# Fitting a minibinder to an iron-sulfur cluster assembly accessory protein

How can a small helical protein grip a surface that mixes charged side chains, hydrophobic groups and glycine-rich loops? Every polar group it buries gives up water and needs another partner. Here a 65-residue minibinder faces such a site on an iron-sulfur cluster assembly accessory protein from Myxococcia.

Target: MPSITITGRAAKVMREQLQRRGTPQAKIRFGIRGGGCTGYSYLFEFEDKEPRDSDFVVVKDGVTVIVDPKSMRVVDGTEIDFETGIRGHGFRFNNPNVQDSCGCGESITF

Starting binder: ELMTEREMIRELRRRFPDITDEDIEVVFDIAGVNEGQQLSPSELDSIARIVLALLRARERRRRRQ

Computed backbone of the complex, before any changes:
């Protein structure tokens, strides 16, 4: 029932970054923390450990994203995309549950 | 002006009547608020934005059922 969507282009970039890091089998952790100008920021980092039993696991095009259960309460329904162009270059998190006027979490790159 | 944990919880319940104790626990954990930590009203407003997101996500999930 909880859902995180990963676009094909986001998955491609994730896979390329895992390969560049030398860890093509590693996973990526997605979550949310307090901080930033909007009161929160996203956690988006490489994860070498296996997911816990309580973690949510989402797979797209051979890339695995892990979300902790507390973060999922807030980020459920988020689309993880990758954007290039004048507006920005990097991962984009389209979370329907927030109103983000600052954009601090929209241009995350590894 | 700093607020105690009790004052913060009271204010959150006043602003968000449907909030549960579990919701507050989750939001404080996400925000990194330790037991006994005091926050300014502006810091509480930042936490309230996380509360709003949590409640909106819960409402969206209810509608999918």
């Amino acid at each position: 029932m909880p859902s995180i969507t990963i676009t094909g282009r986001a998955a491609k970039v994730m896979r390329e970054q895992l390969q560049r890091r030398g860890t093509p089998q590693a996973k990526i952790r997605f979550g949310i923390r307090g901080g930033g100008c909007t009161g929160y920021s996203y956690l988006f980092e490489f994860e070498d450990k296996e997911p816990r039993d309580s973690d949510f696991v989402v797979v797209k095009d051979g890339v695995t994203v892990i979300v902790d259960p507390k973060s999922m309460r807030v980020v459920d329904g988020t689309e993880i995309d990758f954007e290039t162009g004048i507006r920005g270059h990097g991962f984009r998190f389209n979370n329907p549950n927030v109103q983000d006027s600052c954009g601090c979490g929209e241009s995350i790159t590894f | 002006e700093l607020m105690t944990e009790r004052e913060m919880i009271r204010e959150l319940r006043r602003r968000f009547p449907d909030i549960t104790d579990e919701d507050i626990e989750v939001v404080f954990d996400i925000a990194g608020v330790n037991e006994g930590q005091q926050l300014s009203p502006s810091e509480l407003d930042s936490i309230a934005r996380i509360v709003l997101a949590l409640l909106r996500a819960r409402e969206r999930r209810r509608r999918r059922q």

All structures are predicted, and the binding outcomes are computed from them rather than measured. Each mutant alters the running best, initially the starting binder, and is compared with it.

## Helix 3 and its neighbors

Binder Ser46 grazes target Gly39, while Ala57 rests against target Asn97 and hydrogen-bonds to it through its backbone. Which way does predicted affinity move with Ser46Trp + Ala57Leu? Sharply downward. No credible pose emerges, perhaps because one or both larger side chains lack room.

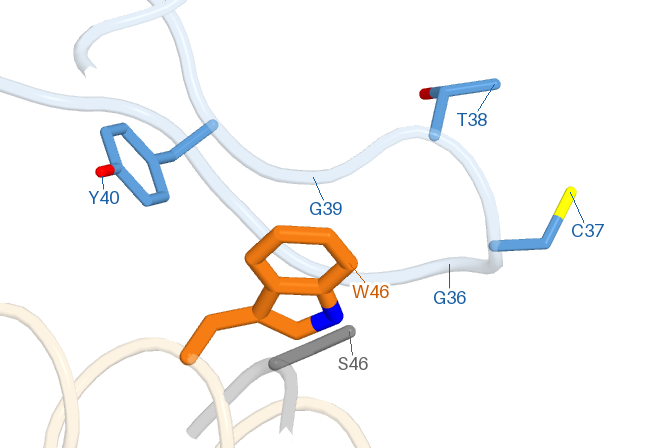
Ser46Trp beside target Gly36 through Tyr40, with the old side chain gray, the new one orange and target residues blue. Dashes in these pictures mark polar contacts in a single prediction; the text counts only contacts that most of the models share.

Arg49 brushes target Thr38; Arg64 forms a salt bridge with target Asp76 and a hydrogen bond to the backbone of target Met1. How would Arg49Tyr + Arg64Glu change the interaction? It is predicted to weaken it. Tyr49 meets Thr38 and binder Arg61 gains target Met1 and Pro2, but Glu64 has no lasting partner. Putting an acid near Asp76 is the likely cost.

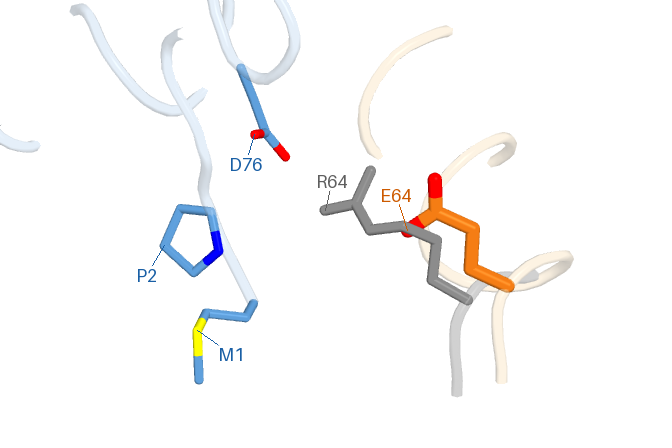
Arg64Glu with target Met1, Pro2 and Asp76.

Asp23 pairs with target Arg73, and Arg56 lies against target Asn97. Would Asp23Asn + Arg56Lys disrupt binding? Yes, severely in the prediction, which finds no reliable pose. Neutralizing a partner of Arg73 may be responsible, though the lysine could contribute.

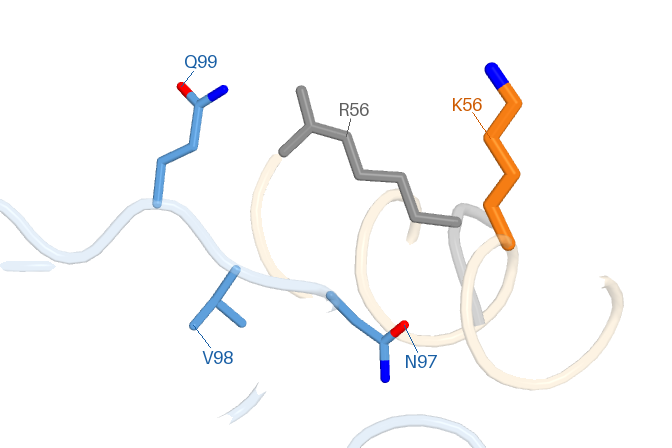
Arg56Lys, laid onto the earlier design's pose, with target Asn97, Val98 and Gln99.

Arg49 only skims target Thr38, and Ala53 touches target Asn97. Does Arg49Gln + Ala53Asn push predicted affinity up or down? Far down. The mutant cannot be placed with confidence; one possibility is that an amide at 53 is buried without suitable partners.

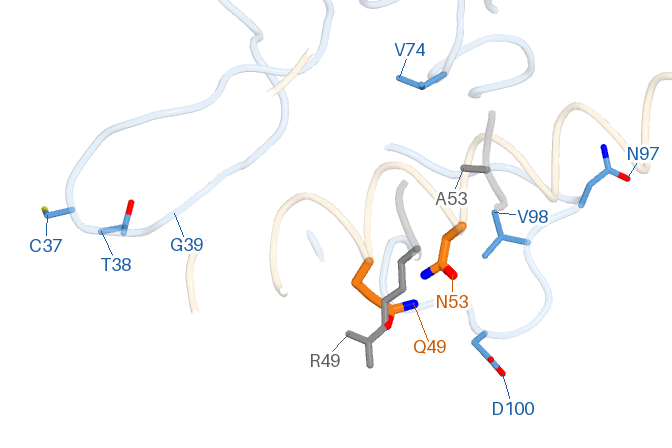
Ala53Asn + Arg49Gln near target Thr38, Gly39, Val74 and Asn97.

## Around target Arg73 and Asn97

Glu22 makes a salt bridge with target Arg73, and Ala57 sits against target Asn97. Should Glu22Gln + Ala57Ser be avoided? Yes, predicted binding drops. Ser57 adds a hydrogen bond to the Arg73 backbone, but Gln22 scarcely reaches that residue, and binder Ile50 leaves target Tyr40. The new bond apparently cannot repay these losses.

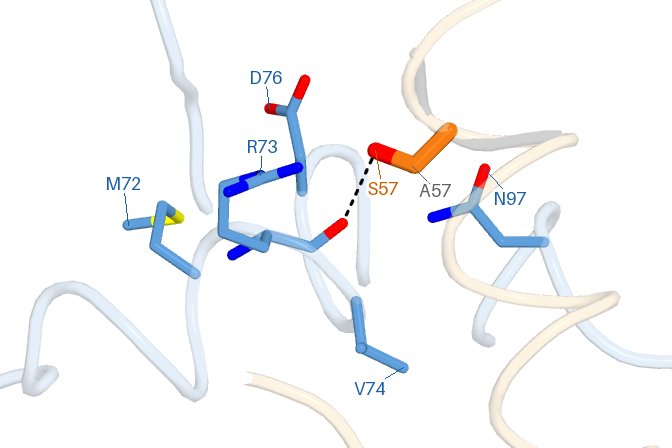
Ala57Ser with target Arg73, Val74 and Asn97.

Ala31 lightly touches target Gly34, and Arg60 leans on target Pro96. Where does predicted affinity go with Ala31Arg + Arg60Glu? Steeply downward. Arg31 merely brushes target Gly34 and Gly39, Glu60 trades Pro96 for a glancing contact with target Asn97, and binder Arg64 loses its bond to target Met1. Glutamate may be too short to replace arginine here.

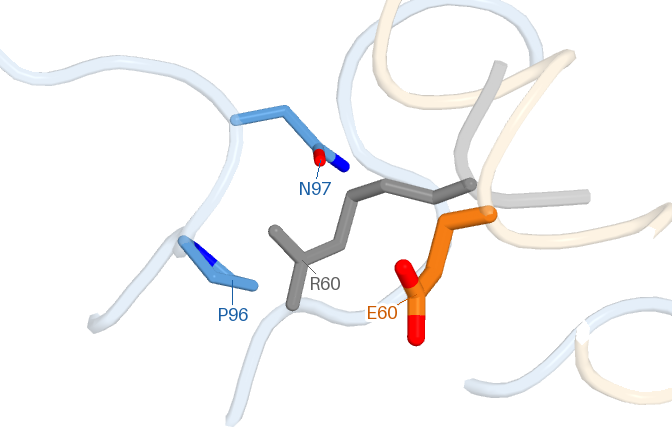
Arg60Glu with target Pro96 and Asn97.

Glu22 balances the charge of target Arg73, while Arg49 sits at the edge of target Thr38. What would Glu22Arg + Arg49Ser do to the interaction? It is expected to weaken it. Ser49 stays marginal, Arg22 brings a positive charge close to Arg73, and binder Leu54 loses contact with Arg73. Repulsion is a plausible cause.

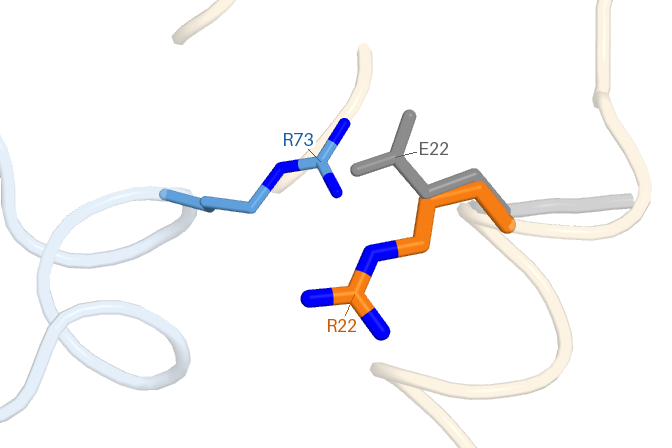
Glu22Arg beside target Arg73.

Glu1 has no steady partner, and Ala53 contacts target Asn97. Would Glu1Ser + Ala53Ile disrupt binding? No, it enhances predicted binding, and this mutant becomes the running best. Ser1 remains unengaged, while Ile53 reaches target Tyr40, Val74, Asn97 and Val98. Filling this largely hydrophobic pocket probably helps, although the mutations are not tested separately.

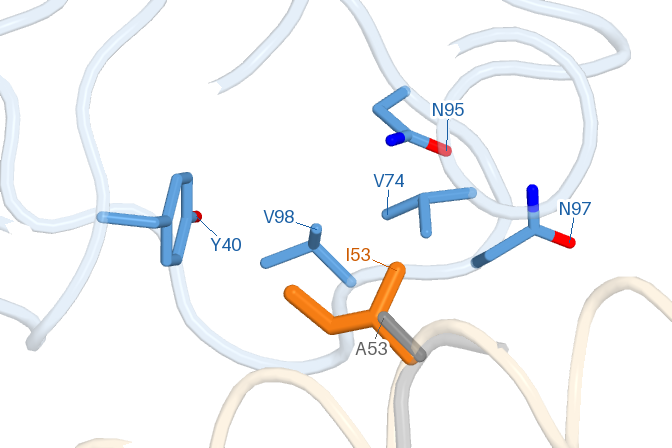
Ala53Ile among target Tyr40, Val74, Asn97 and Val98.

Ile30 lies against target Ile32 and Arg33, with a backbone hydrogen bond to target Gly34; Ile53 occupies its pocket. Does Ile30Thr + Ile53Met send predicted affinity up or down? Down, by a lot. Thr30 keeps the same partners and Met53 adds target Ile32, though binder Ala57 slips off target Asn97. These contacts hardly explain the drop; threonine's polarity or methionine's flexibility may matter.

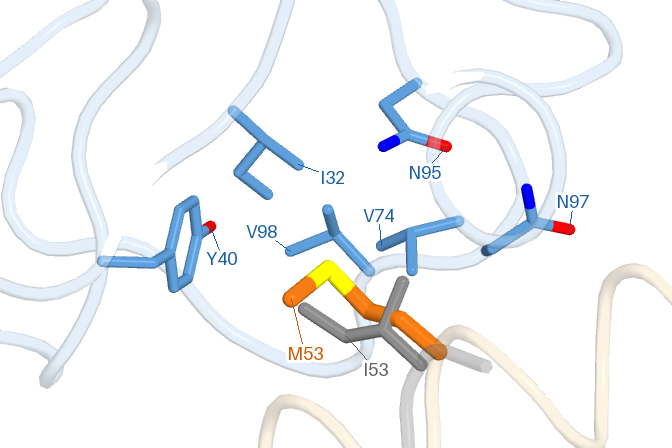
Ile53Met among target Ile32, Tyr40, Val74 and Val98.

Glu22 is paired with target Arg73, and Ala31 is just within reach of target Gly34. Should Glu22Trp + Ala31Leu be avoided? Yes, predicted binding falls heavily. Trp22 lies against target Lys70 and Arg73, Leu31 grazes target Gly34 and Gly39, and binder Ala57 gains a backbone hydrogen bond to target Asn97. Aromatic contact may be a poor substitute for the salt bridge, or position 31 may be cramped.

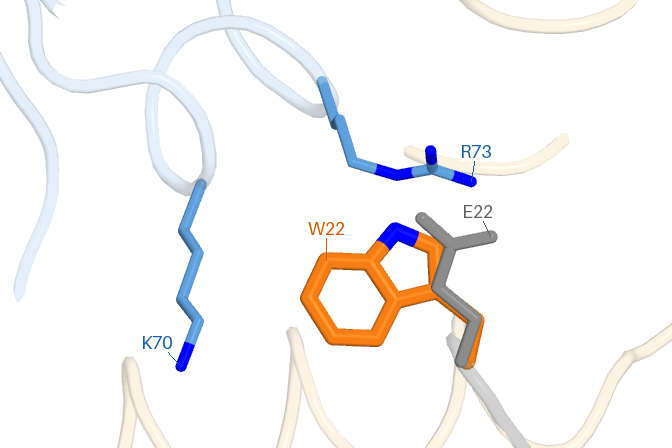
Glu22Trp with target Lys70 and Arg73.

## The target's loops and helical edge

Arg49 skims target Thr38 and Gly39, while Arg56 runs along target Asn97 and Gln99. Which way does predicted affinity move with Arg49Ile + Arg56Met? It stays about level, and the running best is kept. Ile49 meets target Tyr40, and Met56 retains both partners, suggesting that position 56 can serve through contact without charge.

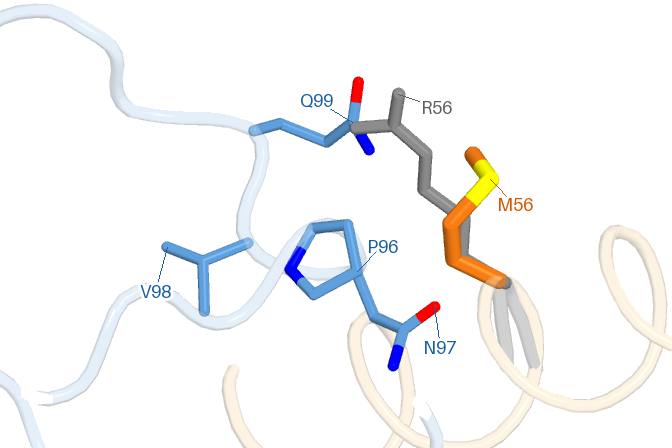
Arg56Met along target Pro96 through Gln99.

Asp29 forms a close salt bridge with target Lys70, and Ala31 brushes target Gly34. How would Asp29Glu + Ala31Gly change the interaction? It is predicted to weaken it greatly, leaving no trustworthy pose. The longer acid may misplace its charge, or glycine may loosen helix 2.

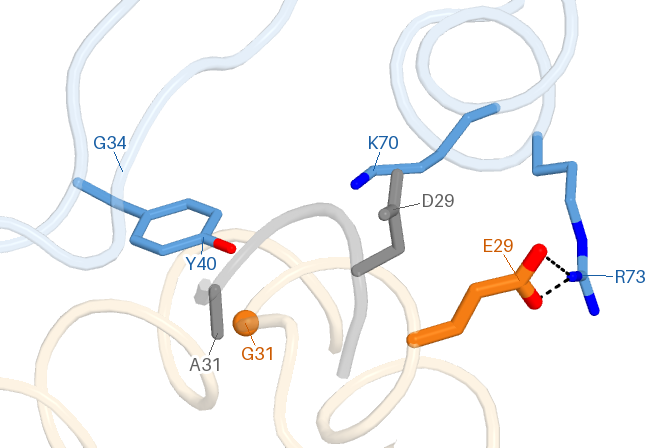
Asp29Glu + Ala31Gly with target Gly34, Tyr40, Lys70 and Arg73.

Ile53 touches target Tyr40, Val74, Asn97 and Val98, and Ala57 adjoins Asn97. Would Ile53Val + Ala57Ser disrupt binding? Yes, the predicted loss is large. Ser57 again bonds to the backbone of target Arg73, but Val53 no longer reaches Tyr40. Valine may underfill the pocket, though serine also appeared in an earlier losing mutant.

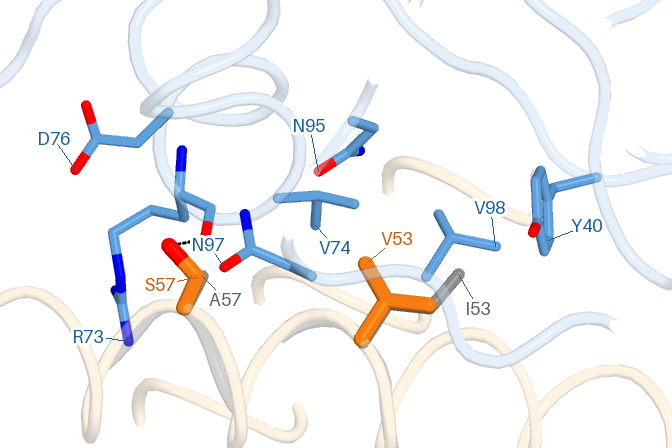
Ile53Val + Ala57Ser with target Tyr40, Arg73, Val74 and Asn97.

Asp23 forms a salt bridge with target Arg73, and Asp45 has no consistent contact. Does Asp23Glu + Asp45Arg push predicted affinity up or down? Up, making this the running best. Glu23 preserves the bridge, and Arg45 brushes target Gly36, Cys37 and Gly39. Binder Ile50 loses target Tyr40, but binder Met3, Met8 and Glu11 gain target Phe110. Covering that aromatic ring may explain the improvement, which cannot be assigned to either mutation alone.

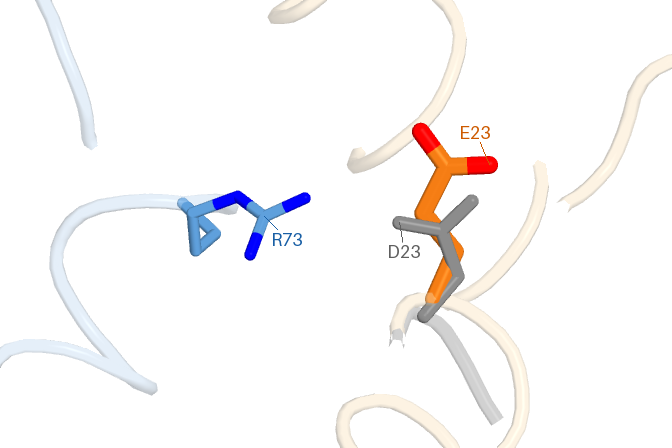
Asp23Glu beside target Arg73.

Leu52 rests on target Glu106 and Ser107, and Arg56 on target Asn97 and Gln99. Should Leu52Lys + Arg56His be avoided? Not necessarily; it is predicted to be about neutral, so the running best stands. His56 keeps its partners and hydrogen-bonds to Gln99. Lys52 disengages, binder Met3 and Glu11 release target Phe110, and binder Phe16 releases target Ile108. The new bond may offset this, or those contacts may be worth little.

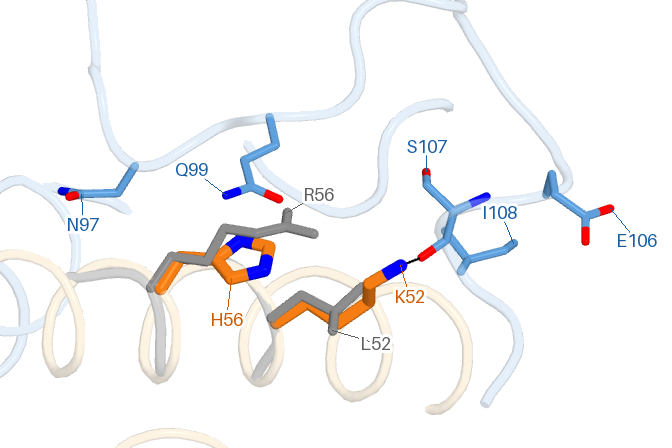
Leu52Lys + Arg56His with target Asn97, Gln99, Glu106 and Ser107.

Arg15 lies on target Ile108, and Ala57 on target Asn97. Where does predicted affinity go with Arg15Ser + Ala57Val? Far downward. Ser15 loses hold, Val57 adds target Val98, and the pose shifts, with binder Met3, Met8 and Glu11 leaving target Phe110. Branched valine may wedge the partners apart, or the missing arginine may free the target's tail.

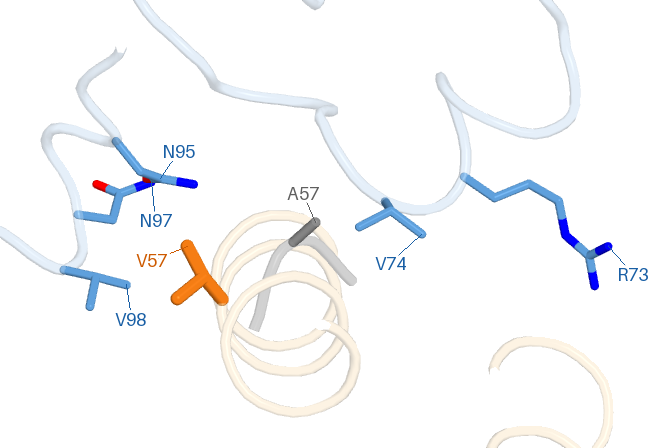
Ala57Val with target Arg73, Val74, Asn97 and Val98.

## What the target wants

The best design carries Glu1Ser + Asp23Glu + Asp45Arg + Ala53Ile. It has a confidently modelled interface and is predicted to bind better than the start.

Final binder: SLMTEREMIRELRRRFPDITDEEIEVVFDIAGVNEGQQLSPSELRSIARIVLILLRARERRRRRQ

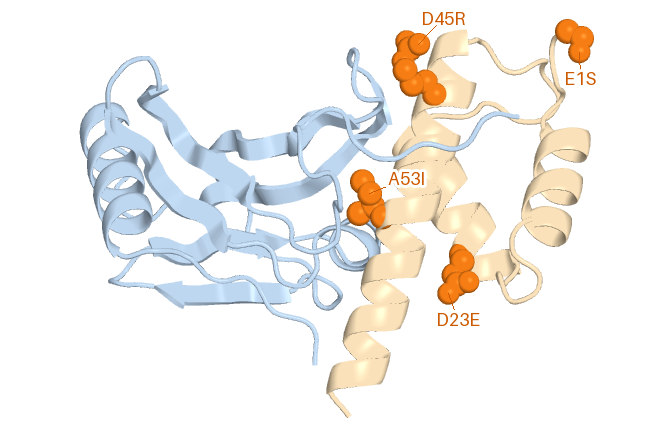
The final complex, with the target pale blue, the binder pale orange and side chains that differ from the start as orange spheres.

Since mutations come in pairs, preferences at single positions are inferences. The predictions favor acids on helix 2: Glu22 and Glu23 facing target Arg73, and Asp29 facing target Lys70. They favor a hydrophobic center, with binder Ile30 against target Ile32 and Val74, and binder Ile53 among target Tyr40, Val74 and Val98. Along helix 3, they favor a small Ala57 beside target Asn97, Arg60 on target Pro96 and Arg64 paired with target Asp76. Position 56 appears to accept arginine, methionine or histidine, and helix 1 covers target Ile108 and Phe110, though the value of that cover is uncertain.

The predictions argue against removing or reversing the paired charges, replacing Ala31, putting polar or shorter side chains at positions 30 and 53, and anything larger than alanine at 57.